# A minibinder for a bacterial peptidase C39 domain

A leucine on a strand of the target, a bacterial peptidase C39 domain-containing protein, lies where a tryptophan and a leucine of the starting 64-residue minibinder both come to rest. All structures and binding changes described here come from a computational model, and none has been observed experimentally.

Target sequence: MIKTYICVKQHDTTDCGAACLATVARAHGLRIPVTTIRQYAGTDRRGTNVLGMIEAAQHLGFEAKGVKGKLDALGQIPLPSIAHVTNGSLQHYVVIHRVTAKHITVADPARGIVKQTRDEFAAIWSGVLILLTPSATFRAGDQSVSVWRRLHSWRPCFSCCWVSP

Starting binder: QNGLWRYILRQMVRNGKPTSELTPEDIEEILREAENSDDPLARREAAEIRKTGKFKIDFGPADQ

Predicted complex (target, then binder):
Amino acid sequence: MIKTYICVKQHDTTDCGAACLATVARAHGLRIPVTTIRQYAGTDRRGTNVLGMIEAAQHLGFEAKGVKGKLDALGQIPLPSIAHVTNGSLQHYVVIHRVTAKHITVADPARGIVKQTRDEFAAIWSGVLILLTPSATFRAGDQSVSVWRRLHSWRPCFSCCWVSP
Amino acid sequence: QNGLWRYILRQMVRNGKPTSELTPEDIEEILREAENSDDPLARREAAEIRKTGKFKIDFGPADQ
């Protein structure tokens, strides 16, 4: 059986975190634009910090917690979850899809699906994870419509209201 | 695949704790909720922990 993994790609270096959240959401049946997730997370020109990631995950209907652990603990996490990785001073996020005795399969929003040895992953992993499970409020669905369409369908007629009184 | 983790993570969030800081009472509540759930995987995982007495998940707080 050929296994395919979800990987939502980033558009630039600032939205790797939002892309990871979009990947996790899609894995649970929620399709949502990266641009919407950036708004929930407070993504700026430097990216998204762990607090912003947790707040966005909560907006999407997940229980979410930032934790620190060792490589041995990766066999026991909820999947998919998000790992914080580093390359010197540069910070990045990837989604962990699968952990085996020899390999870790990630969705890297910059590169796509990457299968790494445990040593290759350990070399870049900060030890920080964002653990995610759907909460009671989580709802699957498709929110891929544009922000304009969502605003249009919900907006009252402010022009009419302001002219009348 | 994530049967028990729903209840572990719920408890971590409620208490503001990583797994390394969960008390025996926190773990008891996790097991109680999982045992009473409608998810057979969560019930099986909780029963295995009751049988073995081992709860092996060890994550600390994120400092970042």

That target leucine is L131. From the binder's first helix, W5 lies against it and target Q76, I77 and P78, while L9 meets it and nearby strand residues. In the binder's C-terminal loop, F59 covers target V67, G69, A73, I77 and L129.

Residues named here up to position 62 are the binder's, and those from 63 upward are the target's. Each trial is compared with the parent sequence, the best design up to that point.

## The C-terminal loop

What does A62V do near the binder's tail?

Prediction: A62V is computed to be favorable and enters the parent sequence. Alanine rests on target G66 and V67, and valine keeps those contacts while also reaching V128. Its branched side chain probably covers a little more nonpolar surface.

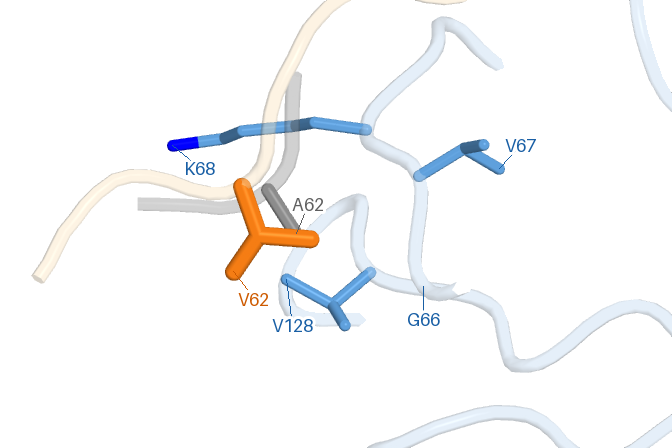
A62V beside target G66, V67, K68 and V128, with the old side chain gray, the new one orange and target residues blue. Dashes in these pictures mark polar contacts in a single prediction; the description keeps to bonds found in a majority of the models.

How does G60E fare in the same loop?

Prediction: The variant is inferior by the score and is dropped. G60 makes a backbone-to-backbone hydrogen bond with target K68, but with glutamate the model cannot place the binder reliably. There are no dependable new contacts to explain the result.

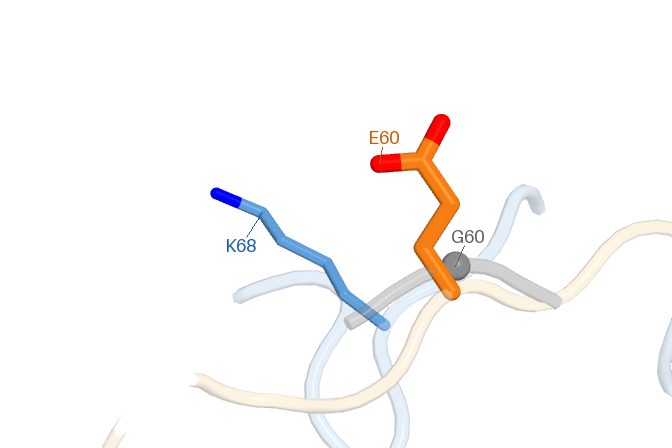
G60E beside target K68.

## The first helix and the loops around the site

What follows from Q11H in the first helix?

Prediction: The score is essentially unchanged, and Q11 stays. Neither glutamine nor histidine holds a steady contact with the target. Binder R10 newly leans on target E63, without evident benefit.

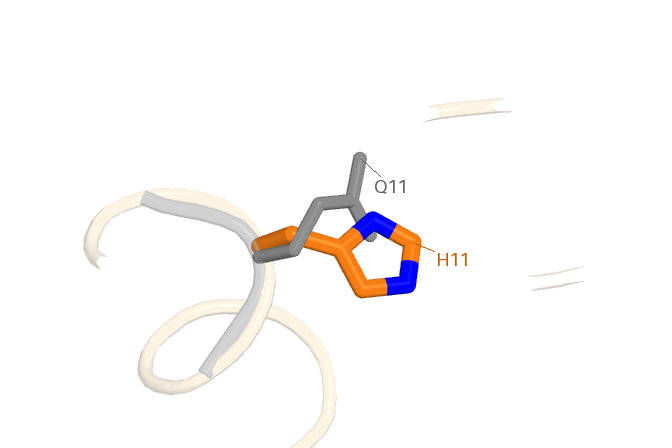
Q11H, with no target residue close enough to draw.

What about P18S, in the loop after that helix?

Prediction: This is a large predicted gain, and S18 joins V62 in the parent sequence. Proline only grazes target K65, and serine grazes K65 and V67. Such faint contacts hardly explain the gain. Removing proline's backbone restriction may let the loop settle better.

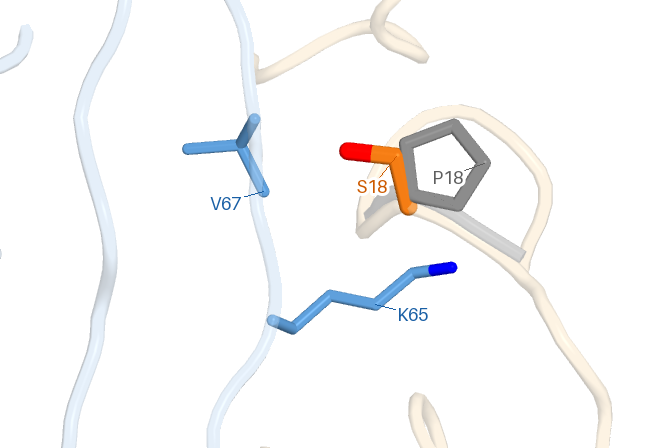
P18S near target K65 and V67.

How does G60E behave with S18 present?

Prediction: It is computed to be about neutral and is not adopted. Glutamate preserves glycine's backbone hydrogen bond with target K68, while binder V62 loses touch with V128. A bond between backbones needs no particular side chain, and the earlier setback seems to depend on the surrounding sequence.

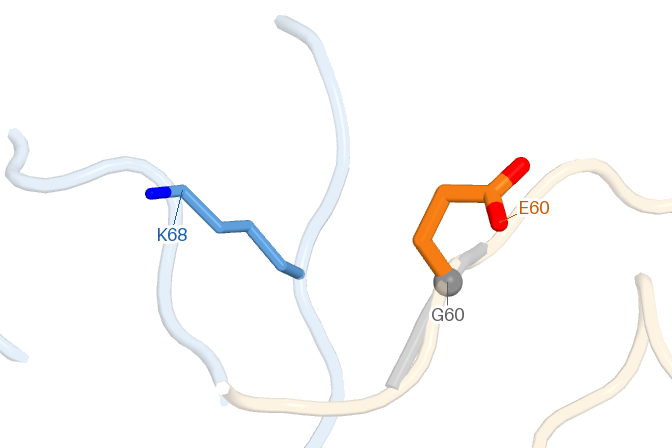
G60E with target K68.

And Q11H in this parent sequence?

Prediction: This time the variant is expected to be a weaker binder, so Q11 remains. Position 11 still has no lasting target contact with either residue, but binder L9 slips off target A64 and K65. Any effect is probably indirect, perhaps through the seating of the helix.

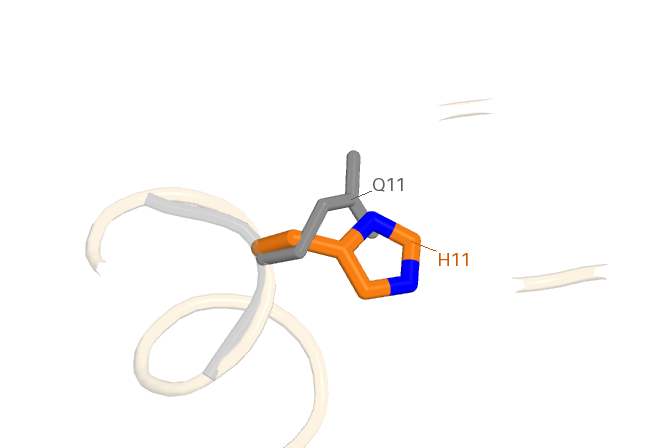
Q11H, with no target residue within drawing distance.

What happens with S20A, further along the loop from S18?

Prediction: The result is a large predicted loss, and S20 is kept. Neither side chain steadily touches the target, so the contacts offer no explanation. The serine hydroxyl may help shape the binder's own loop.

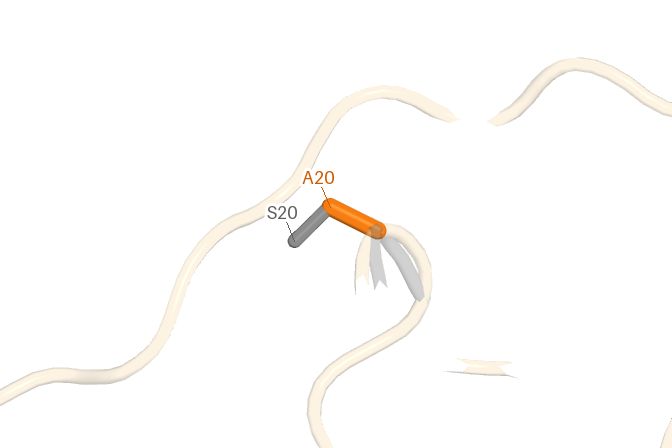
S20A, with no target residue near enough to show.

## The helix face and the loop alongside it

What does R6F do on the first helix?

Prediction: R6F is far inferior by the score and is discarded. Arginine donates a hydrogen bond to the backbone of target P134, whereas phenylalanine can only lie against P134 and S135. Binder N2 also loses its contact with P78 and its hydrogen bond to the L79 backbone. Nonpolar contact seems a poor replacement for these polar links.

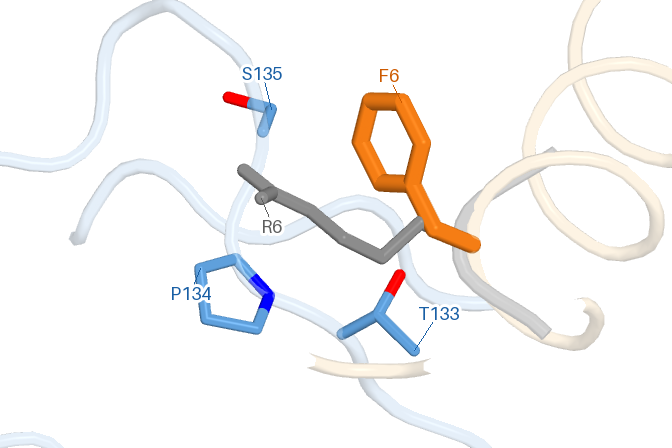
R6F beside target T133, P134 and S135.

What is the effect of L9S?

Prediction: It is computed to be strongly unfavorable, so leucine stays. L9 spans target E63, A64, K65, L131, L132 and T133, and the serine variant has no reliable bound arrangement. A small polar side chain probably leaves this stretch of strands uncovered.

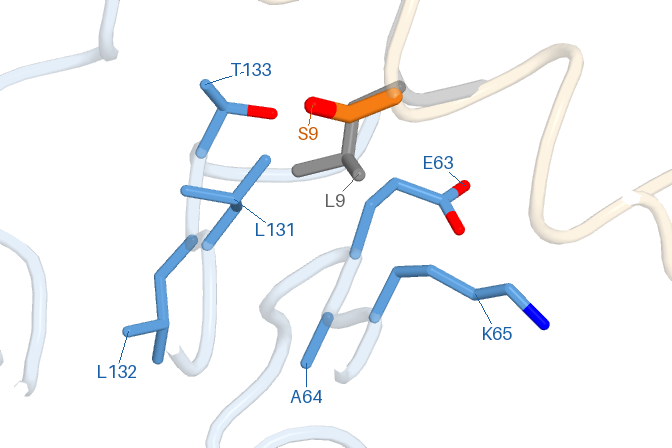
L9S laid onto the parent's pose, with target E63, A64, K65, L131, L132 and T133.

How does D58N fare in the C-terminal loop?

Prediction: D58N gives a predicted loss and is set aside. Aspartate and asparagine both merely brush target A73, so the contacts do not account for it. The two are similar in shape, which suggests that the negative charge may be useful.

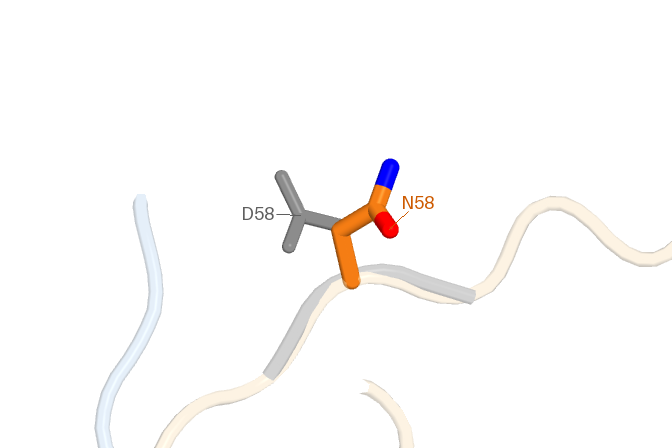
D58N, with no target residue close enough to draw.

What comes of W5S?

Prediction: The variant is expected to be a much weaker binder, and W5 is retained. Tryptophan covers target Q76, I77, P78 and L131, but with serine the binder's placement becomes uncertain. Losing the broad indole ring likely removes an important nonpolar anchor.

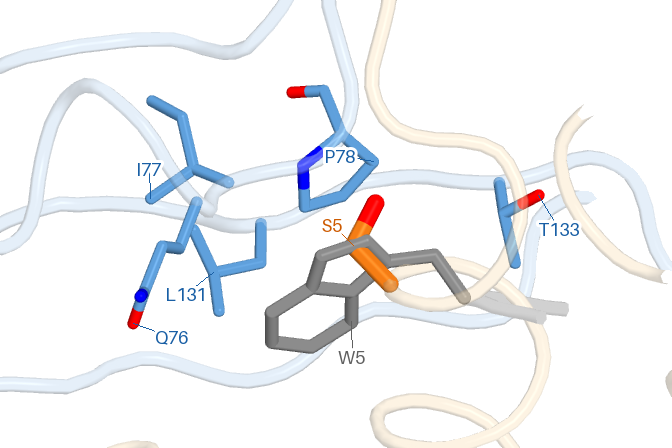
W5S with target Q76, I77, P78, L131 and T133.

## Across the helix and the C-terminal loop

How does L9K+I57V+F59Y perform?

Prediction: The combination is far inferior by the score and is dropped. It puts a charge where L9 covers the strands, shortens I57 where it skims target Q76, and adds a hydroxyl to F59 on its largely nonpolar patch. No trustworthy pose emerges, and the loss cannot be assigned to one substitution.

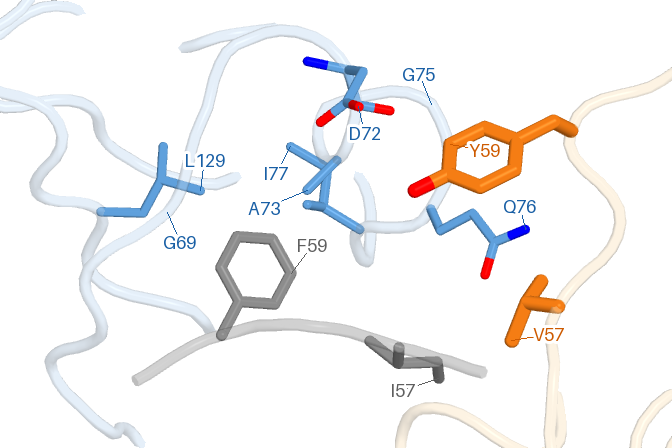
F59Y and I57V laid onto the parent's pose, with target residues including A73, Q76, I77 and L129.

What about W5F+M12R+F59W?

Prediction: A large predicted loss leaves the parent sequence unchanged. The ring over target P78 and L131 shrinks, the ring over V67 and I77 grows, and the methionine resting on K65 becomes a positive charge beside that lysine. The model settles on no dependable complex, and any of these changes could contribute.

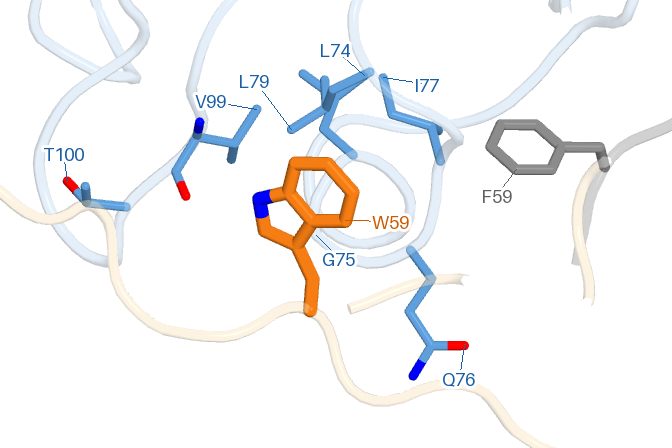
F59W laid onto the parent's pose, with target residues including L74, Q76, I77 and L79.

What does W5F do alone?

Prediction: It is computed to be strongly unfavorable and is not kept. The binder's position is again unresolved, so W5's contacts with target Q76, I77, P78 and L131 have no clear counterpart. Together with W5S, this suggests that the site needs tryptophan's size or its hydrogen-bonding ring NH, beyond aromatic character alone.

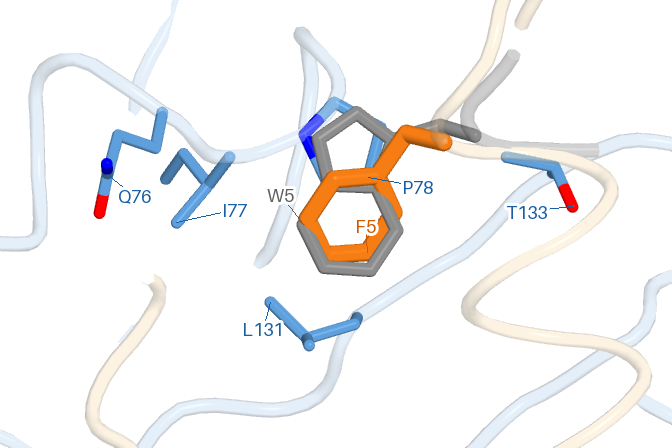
W5F with target Q76, I77, P78, L131 and T133.

What results from L9I+K56F+G60H?

Prediction: This variant is expected to be a much weaker binder and is discarded. Isoleucine keeps leucine's contacts except target K65. Position 56 goes from skimming Q76 to hydrogen bonding with it through the binder's backbone, H60 retains the backbone bond with K68, and binder R10 gains a salt bridge with E63. These contacts do not explain so large a loss, and no substitution is isolated.

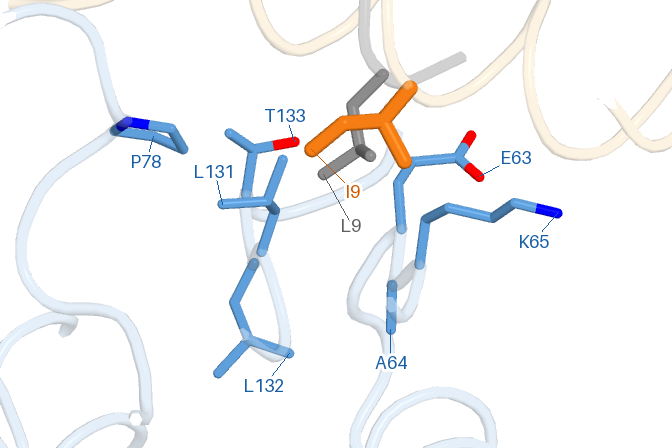
L9I with target residues including E63, A64, K65, L131 and T133.

How does L9Q compare with the parent sequence?

Prediction: L9Q is a large predicted loss, so L9 remains. Glutamine is much nearer leucine's size than serine is, yet it too gives no reliable pose against the strands bearing target E63 and L131. Every variant replacing L9 fares poorly, consistent with a preference for its nonpolar character and perhaps its shape.

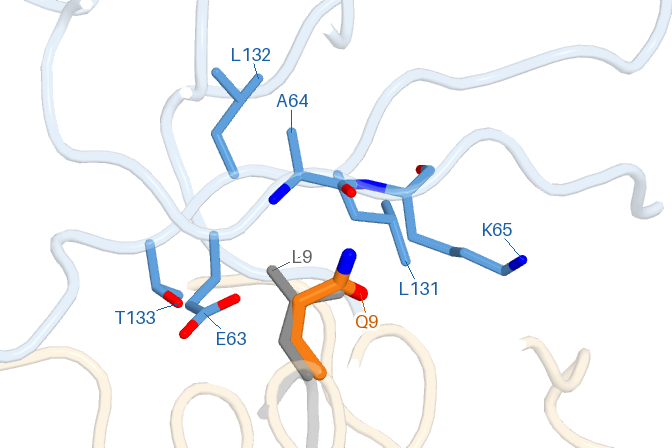
L9Q laid onto the parent's pose, with target E63, A64, K65, L131, L132 and T133.

What does R6N+F59V+V62Y bring?

Prediction: It is far inferior by the score and goes no further. The arginine reaching the target P134 backbone is shortened, the ring over A73, I77 and L129 is removed, and a bulky tyrosine replaces the valine against G66, V67, K68 and V128. With the binder's placement in doubt, their separate effects are unknown.

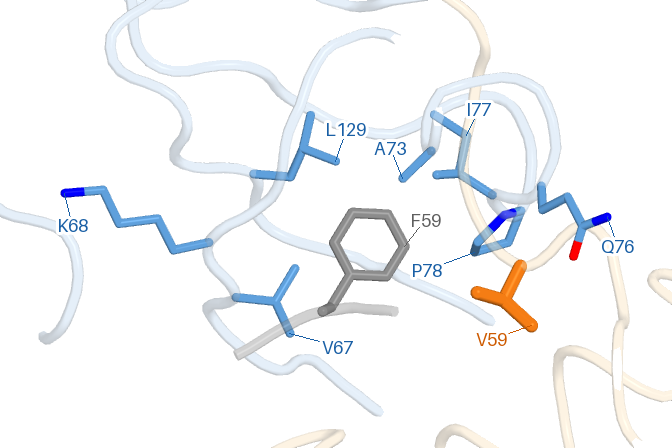
F59V laid onto the parent's pose, with target residues including V67, A73, I77 and L129.

What happens with M12R+F59W+P61E?

Prediction: The set is computed to be strongly unfavorable and is dropped. M12 had rested on target K65, F59 on the patch around V67, and P61 lightly on K68, but the variant yields no dependable pose. The loss occurs with W5 intact. Charge repulsion at K65, crowding by the larger ring and a looser loop are all possible causes.

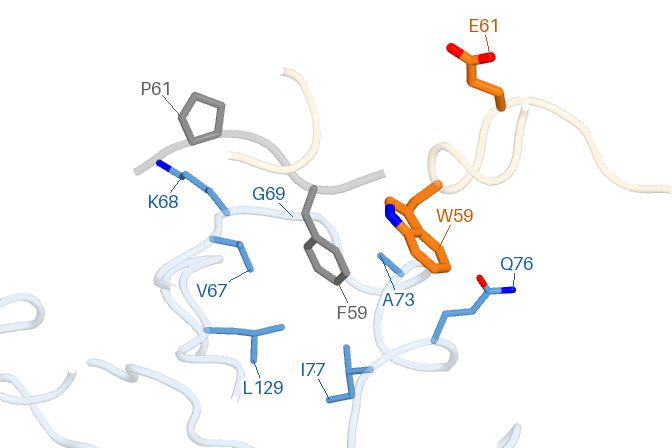
F59W and P61E laid onto the parent's pose, with target residues including V67, K68, A73 and I77.

How does E25S+F59L+G60E fare?

Prediction: The variant is superior by the score and becomes the parent sequence. Position 25, in the second helix, has no steady target contact before or after. L59 keeps only V67 of phenylalanine's partners, and E60 preserves the backbone bond with K68. Binder L9 also loses A64 and K65, and V62 loses V128, so the contacts do not explain the predicted gain. G60E alone was about neutral in this background, but neither E25S nor F59L is tested separately.

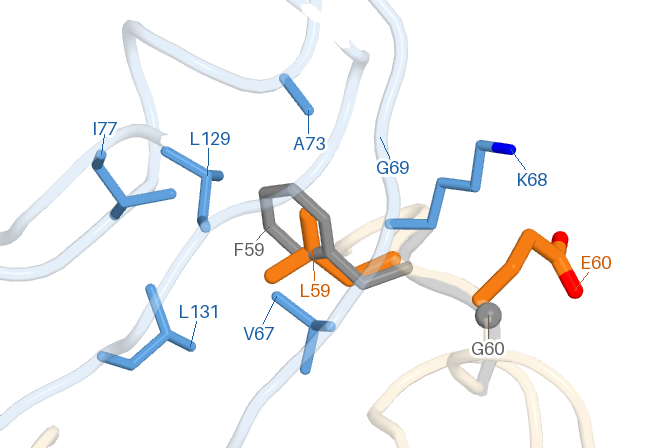
F59L and G60E with target residues including V67, K68, A73, I77 and L129.

## The whole interface

The best design carries P18S+E25S+F59L+G60E+A62V. It is expected to be a much stronger binder than the starting design, and its interface is modelled with confidence.

Final binder: QNGLWRYILRQMVRNGKSTSELTPSDIEEILREAENSDDPLARREAAEIRKTGKFKIDLEPVDQ

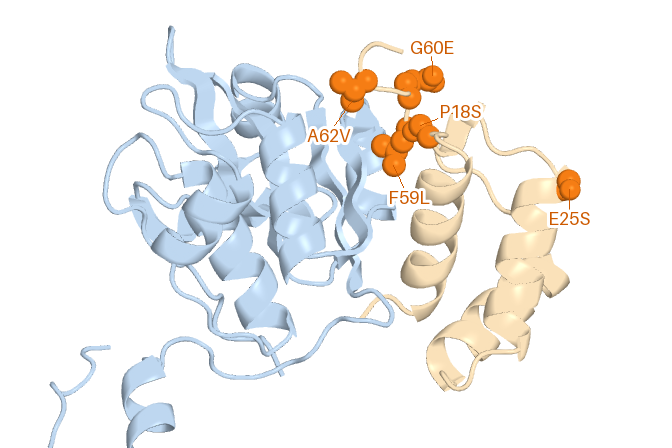
The final complex, with the target pale blue, the binder pale orange and side chains that differ from the start as orange spheres.

The predictions favor a first helix with tryptophan at position 5, covering target Q76, I77, P78 and L131, and leucine at position 9, against E63 and L131 to T133. Polar links flank them, from N2 to the target L79 backbone and from R6 to the backbone of P134 and S135. Binder M12 and V13 lie against K65.

In the C-terminal loop, the favored arrangement has leucine at 59 on target V67, a backbone hydrogen bond from position 60 to K68, and valine at 62 along G66 to K68. Position 59 need not be aromatic, at least alongside S25 and E60. Away from the main contacts, the predictions prefer serine at 18 and 20, glutamine at 11 and aspartate at 58.

They argue against a smaller side chain at 5, a polar one at 9 and phenylalanine at 6. They also caution against judging by added contacts, since a variant with a new salt bridge can fare much worse while one that gives up packing comes out ahead.